Editing a minibinder against a bacterial HEPN protein

The binder covers a patch where two helical stretches and their connecting loop present aromatic rings, backbone groups and charged side chains. This surface belongs to the target, a bacterial Apea-like HEPN domain-containing protein.

Target sequence: MNIDELTNRIRKVSSEKNVQNLAELIQQWKTNDKNAIELKKNIERYFENELIDKKSDFEKVYGMWTDFRDSAIHGIGGMTMNERLYLFGLVNLFDNSKNILEREKFYKKLLAKNNV

Starting minibinder, 89 residues: SEGERIIAEEKAKIAALQAEADALEPEVKALEAELNVVSGGAEEPDEEDPDVAGVLARLNPIRTVWKKILQKIIIPEKDLESFINRLKQ

Backbone model:
Amino acid sequence: MNIDELTNRIRKVSSEKNVQNLAELIQQWKTNDKNAIELKKNIERYFENELIDKKSDFEKVYGMWTDFRDSAIHGIGGMTMNERLYLFGLVNLFDNSKNILEREKFYKKLLAKNNV
Amino acid sequence: SEGERIIAEEKAKIAALQAEADALEPEVKALEAELNVVSGGAEEPDEEDPDVAGVLARLNPIRTVWKKILQKIIIPEKDLESFINRLKQ
């Protein structure tokens, strides 16, 4: 499950504002300057601080998040750059980068070494 | 063992959060009982009723905090369940 599949599944759990905002927060990470560890911290802070009205909806959404976290974030060190780009929904953004400096931002974002 | 230490740490987090929720629960339940009285037991109390509105103004903030703590307990409960399942495999 990649990050785009994650946010699509989260949006389908409930129309509640705080569920929709969570999916948006995850999608906004794709274009900000934060790395994958900072993504984890921000999303887990969201789960600690924001109320999702139904307990069952919280359990579903948190379960979807932990499945992604455990596979993509905790396992990131064992992945190639192409695997990271796919799982974090960044393939097109990376391919559209115009120069080495823009591409270096993606390596930093995905905790990877750039072997230029 | 390291596994037993991790289990104990997660259980301590759950117990601390449960203690916080338990500290709030008596006041939440008391205000819910007041709401039930002033609303005549209505399933959807009339918020335009001044007596109902007064109770809700006191209840809603503390109940929101109490519900957030109960939600926050789910996090270490899930982490502990996942960790224990990995140990059994």

All structures and binding effects here are computed and await experimental confirmation. Each trial edits the parent sequence, the best binder so far, and its edits carry forward only if they improve on it.

Problem: Q71 hydrogen-bonds to the backbone of target F47, E50 and I52, I74 lies against target K55, F58 and E59, and K78 meets target Y62. What do Q71M, I74V and K78E do?

Solution: Binding is far less likely, by the model, and the binder cannot be placed reliably. Methionine's inability to make glutamine's hydrogen bonds may contribute.

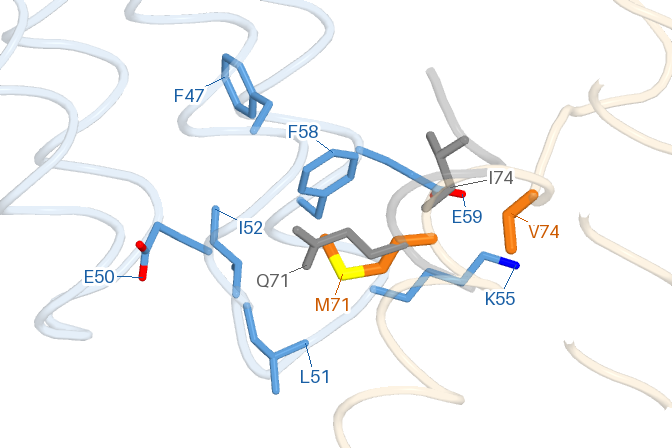
Q71M and I74V overlaid on the parent's pose, with old side chains gray, new ones orange and target residues, including F47 and F58, blue. These views use one predicted model apiece and draw its polar contacts as dashes; the text follows the consensus of the predictions, so the two can differ.

Problem: What if Q71S and K78N put shorter polar residues against the target's loop backbone and Y62, respectively?

Solution: The modelled interface deteriorates sharply, with no dependable pose. Serine may be too short to reach the loop.

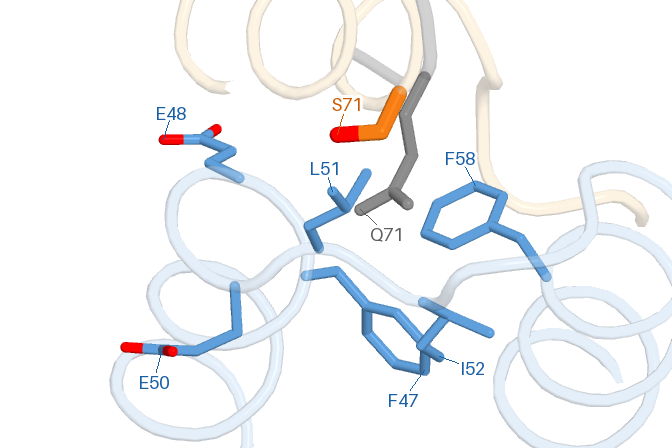
Q71S overlaid on the parent's pose near target F47, E50 and I52.

Problem: V65 and L70, in the binder's second helix, make no lasting target contact. How do V65P and L70Q fare?

Solution: They are predicted to boost binding and join the parent sequence. Q70 only grazes target K55, and P65 has no steady partner, so contacts leave the gain unexplained.

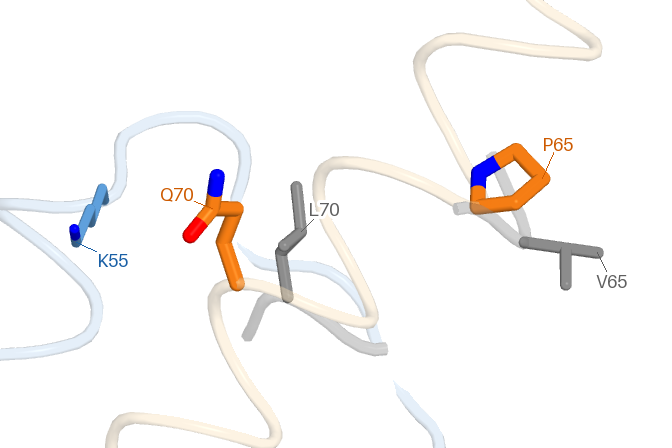
L70Q and V65P with target K55.

Problem: Q71 bonds to the target's loop, I75 nestles among target F47, E48, F58 and Y62, and S82 hydrogen-bonds to target D70. What follows from Q71Y, I75V and S82Q?

Solution: Predicted binding diminishes greatly, and the binder's placement is uncertain. Resizing three contacting side chains together may spoil the fit.

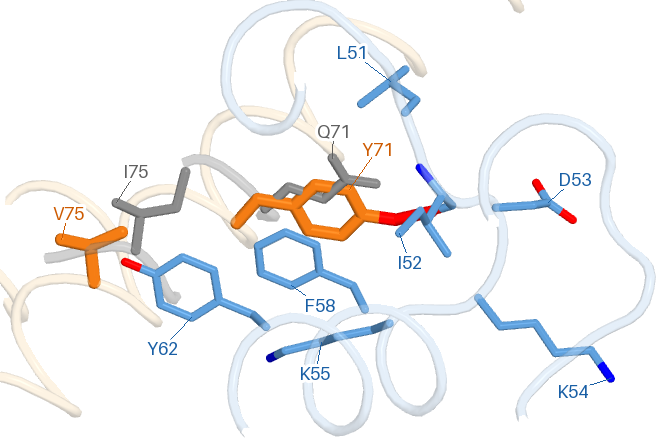
Q71Y and I75V with target L51, F58 and Y62.

Problem: L17, in the binder's first helix, lacks steady target contact, while K68 rests on target L51. Do L17M and K68R matter?

Solution: The modelled interface is about as good as before, so neither is kept. R68 trades the L51 contact for a hydrogen bond to target N49's backbone, perhaps an even exchange.

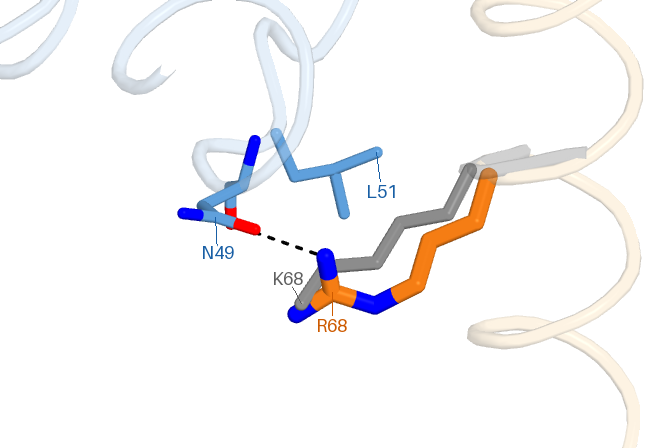
K68R with target N49 and L51.

Problem: K67 forms a salt bridge with target D53, and I74 and I75 both cover target F58. What happens with K67Y, I74E and I75M?

Solution: The model finds binding much less likely and offers no trustworthy pose. Losing a positive charge and adding a negative one near target E59 probably suits this acidic surface poorly.

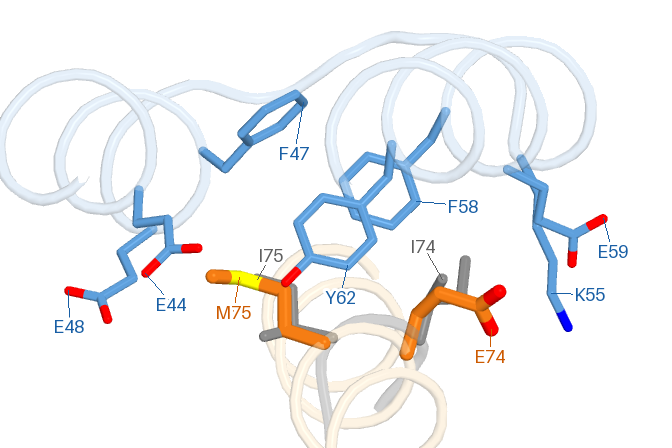
I75M and I74E with target F47, F58, E59 and Y62.

Problem: Neither L24 in the binder's first helix nor I69 in its second steadily touches the target. What comes of L24I and I69L?

Solution: The modelled interface improves, and both edits carry forward. Neither gains a target contact, so the effect may be indirect, perhaps through the binder's own packing.

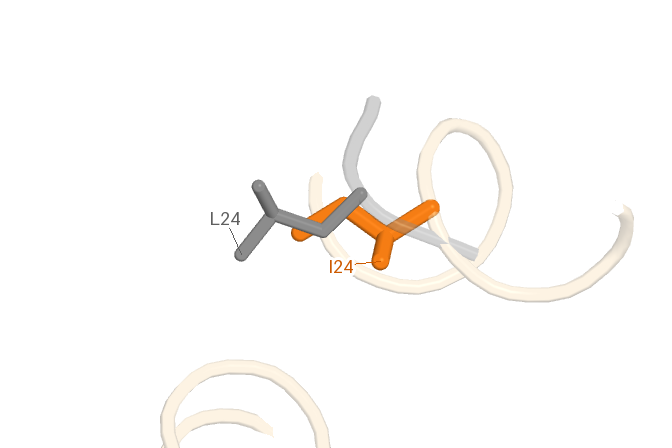
L24I, with no target residue close enough to show.

Problem: Q71 bonds to the target's loop, K78 leans on target Y62, and D79 bonds to Y62 and pairs with target R69. What about Q71R, K78L and D79G?

Solution: They are predicted to diminish binding severely. R71 bonds to the backbone of target I52 and D53, and L78 still meets Y62, but G79 loses both partners. Binder I75 and S82 shed contacts too. The missing salt bridge and glycine's tendency to loosen helices are plausible causes.

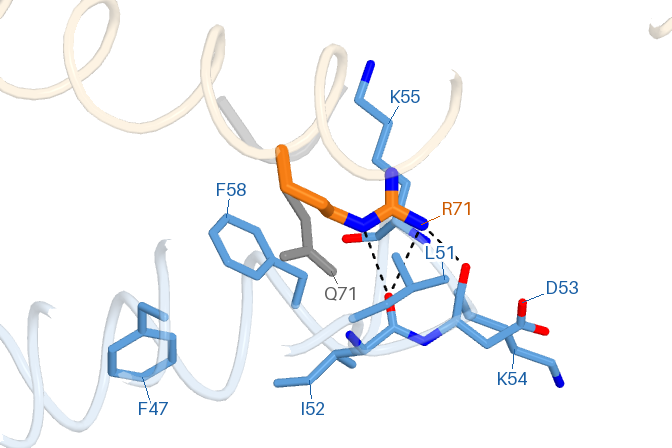
Q71R with target I52, D53, K55 and F58.

Problem: K67 meets target L51 and D53, Q71 holds the target's loop, and I75 sits among its aromatic rings. How do K67R, Q71R and I75V compare?

Solution: The modelled interface deteriorates greatly. R67 preserves the salt bridge, but R71 shifts its backbone bonds and V75 reaches only target Y62. Valine probably underfills the space beside target F47 and F58.

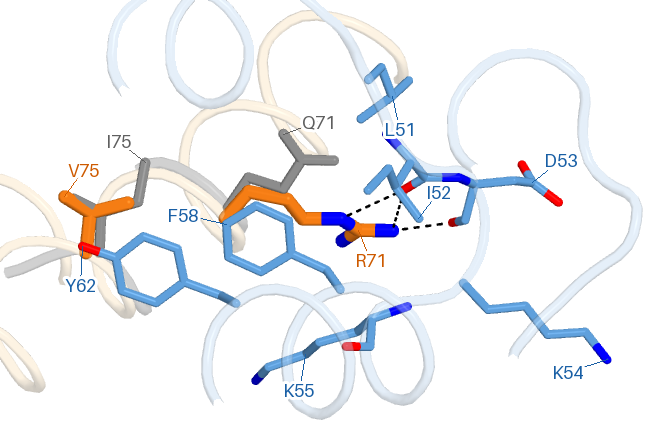
Q71R and I75V with target I52, D53, F58 and Y62.

Problem: K67 and D79 pair with target D53 and R69, respectively. What do K67L and D79A bring?

Solution: This variant is far less likely to bind, by the model. L67 still touches target L51, but both salt bridges vanish, as does binder S82's bond to target D70. These polar links may secure the ends of the interface.

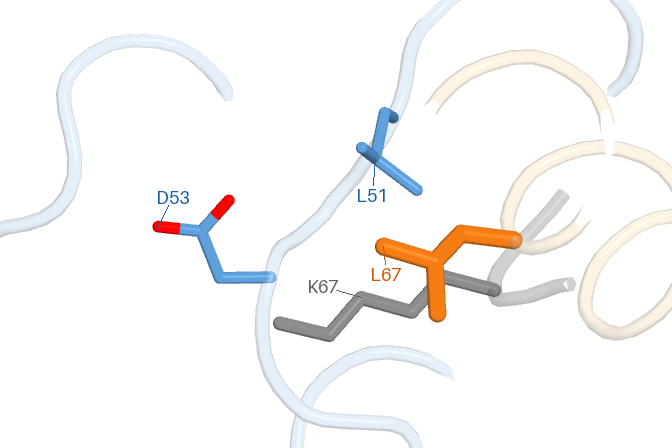
K67L with target L51 and D53.

Problem: K68 touches target L51, Q70 brushes target K55, and I75 occupies the target's aromatic cluster. Where do K68M, Q70D and I75N lead?

Solution: Predicted binding diminishes steeply. M68 spreads along the loop and binder D70 pairs with K55, but N75 retains only target Y62, and binder I74 slips off target K55 and E59. Lost hydrophobic packing probably outweighs the additions.

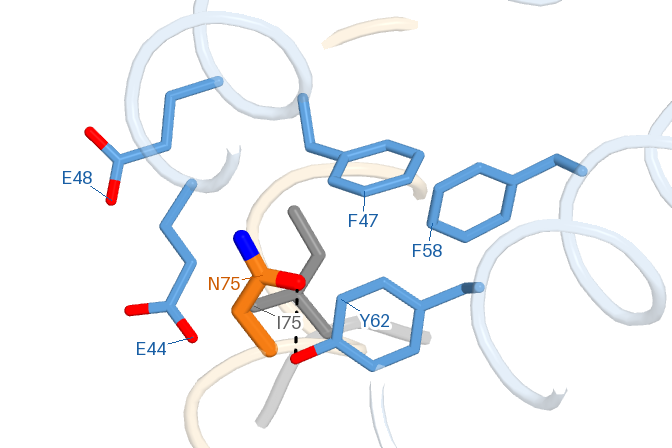
I75N with target F47, E48, F58 and Y62.

Problem: K68 rests on target L51, Q71 bonds to the backbone of target E50 and I52, and K78 meets target Y62. What results from K68R, Q71H and K78Y?

Solution: Binding becomes more likely, by the model, and all three enter the parent sequence. H71 keeps those bonds, R68 bonds to target N49's backbone, and Y78 covers target Y62 and G63 while bonding to target E59's backbone. Binder S82 also reaches target R69. Since K68R made little difference alongside L17M, tyrosine's broad ring is a plausible contributor, though it is not tested alone.

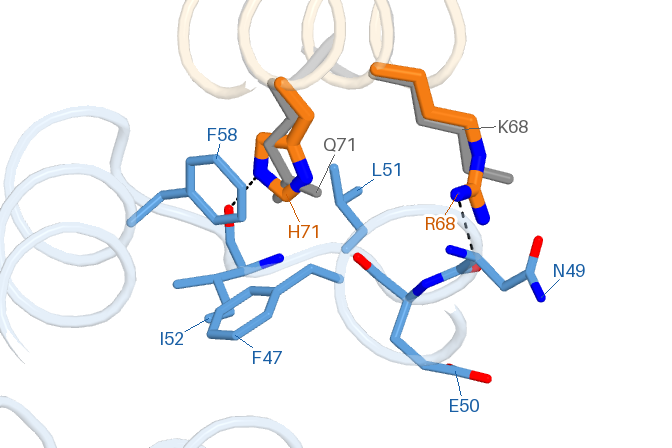
Q71H and K68R with target N49, E50, L51 and I52.

Problem: T64 skims target L51, H71 bonds to the target's loop, and S82 bonds to target R69 and D70. What do T64R, H71Q and S82K change?

Solution: The modelled interface deteriorates badly. R64 still only skims L51, Q71 holds the loop, and K82 leaves R69 for target T66, D67 and D70. Binder I75 and D79 lose some packing, but the contacts do not readily explain so large a drop.

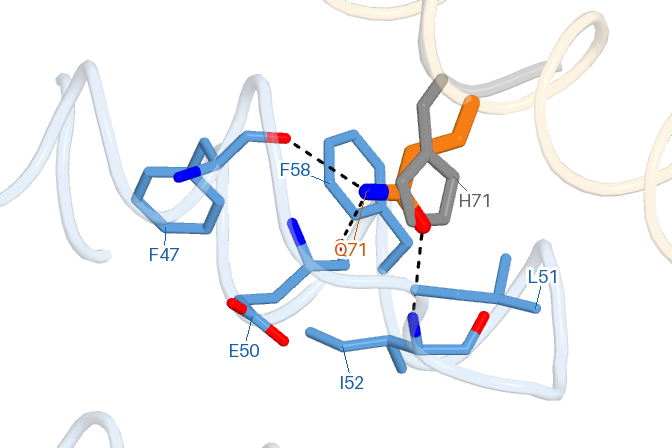
H71Q with target F47, E50 and I52.

Problem: With H71 on the target's loop and S82 at target R69 and D70, what do just H71Q and S82K do?

Solution: They are predicted to diminish binding, though less severely, suggesting that T64R added to the previous loss. Q71 and K82 make the same contacts as in that trial. Lysine may fit less well than compact serine despite its salt bridges, but the two edits are not separated.

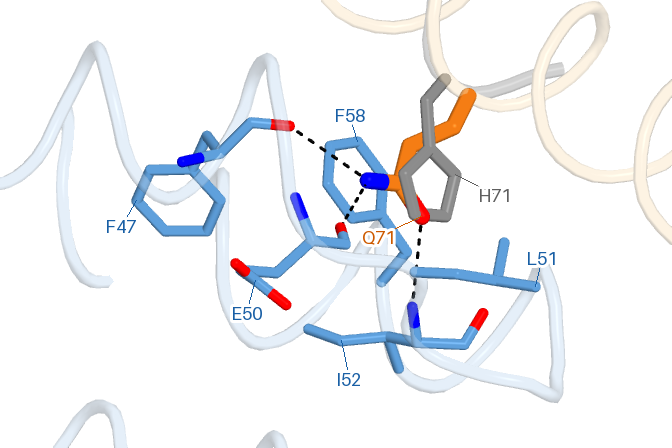
H71Q with target E50, L51, I52 and F58.

Problem: K67 pairs with target D53, I75 contacts the target's aromatic cluster, and R86 just reaches target H74. How do K67R, I75R and R86L turn out?

Solution: By the model, binding is less likely. R67 keeps the salt bridge and R75 keeps isoleucine's neighbours, while L86 has no steady contact and binder H71 loses its bond to target E50. A charge among the rings may be costly.

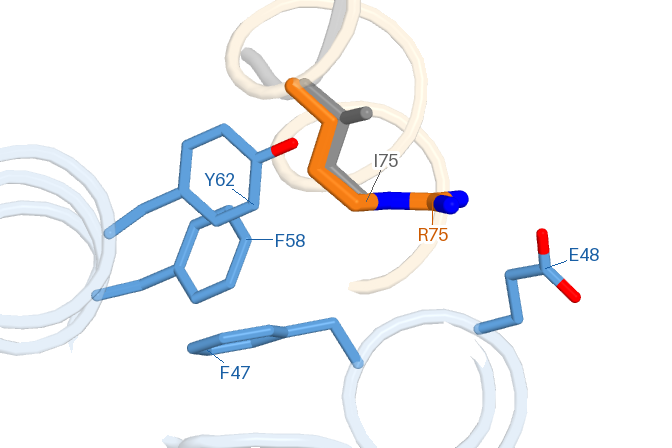
I75R with target F47, E48, F58 and Y62.

Problem: I6 has no steady target partner, Q70 grazes target K55, and I74 spans target K55, F58 and E59. What is the effect of I6E, Q70V and I74V?

Solution: The modelled interface deteriorates sharply. V70 takes up K55 as V74 loses it, and binder S82 releases target R69. Valine may be too small at position 74, or E6, still without target contact, may disturb the binder's fold.

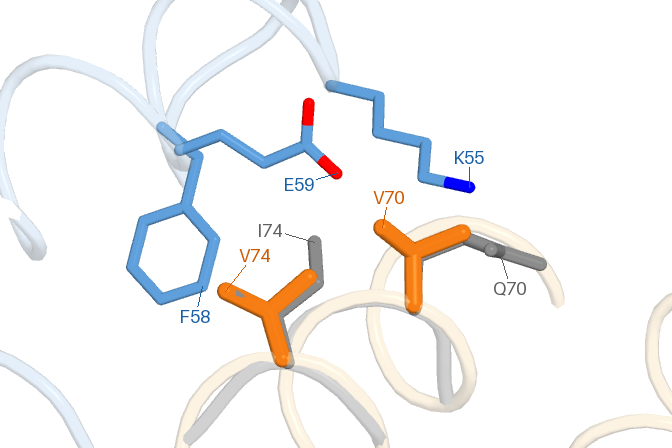
I74V and Q70V with target K55, F58 and E59.

Problem: Binder D51 lacks steady target contact, R68 meets target N49 and L51, and H71 bonds to the backbone of target E50 and I52. What do D51E, R68W and H71Q yield?

Solution: Together they are predicted to boost binding, and they are kept. W68 lies across target E48, N49, E50 and L51, Q71 adds a bond to target F47's backbone, and binder E51 finds no partner. Since H71Q also appears in losing variants, tryptophan's broad coverage is the likelier explanation, though unproven.

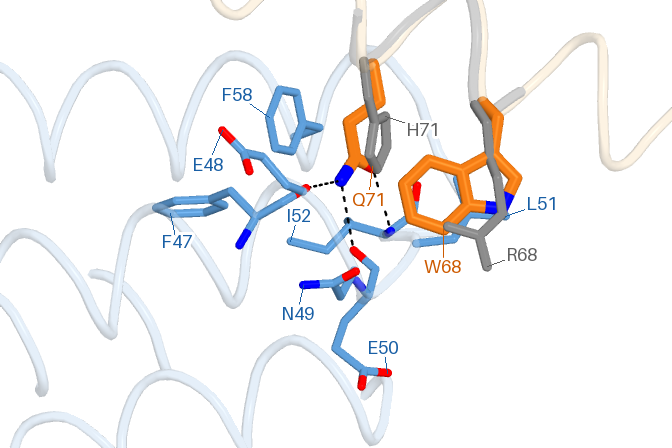
H71Q and R68W with target F47, E48, N49, E50 and L51.

This variant is the best overall and, by the model, far more likely to bind than the start. It carries L24I, D51E, V65P, K68W, I69L, L70Q and K78Y.

Final sequence: SEGERIIAEEKAKIAALQAEADAIEPEVKALEAELNVVSGGAEEPDEEDPEVAGVLARLNPIRTPWKWLQQKIIIPEYDLESFINRLKQ

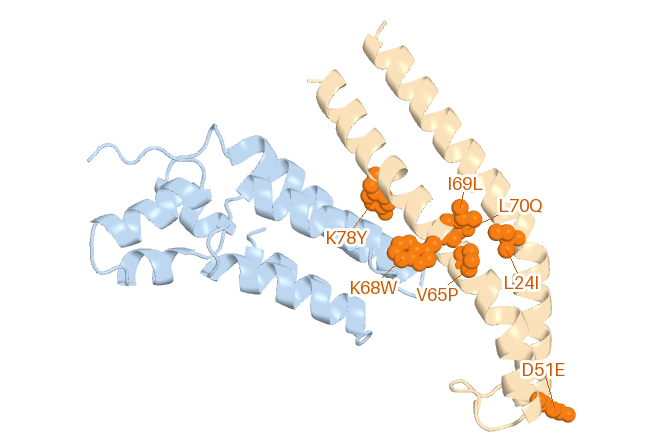
The final complex, with the target pale blue, the binder pale orange and side chains that differ from the start as orange spheres.

The predictions favor a binder helix with isoleucines at 74 and 75 against the hydrophobic patch around target F58, and glutamine or histidine at 71 to hydrogen-bond with the loop backbone. Broad aromatics flank this core in the best design, with W68 over the target's loop and Y78 over target Y62 and G63. At the ends, the predictions favor K67 paired with target D53, D79 paired with target R69, and a small polar S82 beside target R69 and D70.

They disfavor variants that shrink or charge positions 74 and 75, remove the salt bridges, lengthen 82, or put methionine, serine, tyrosine or arginine at 71. Those edits all come in combinations, so their individual costs remain uncertain.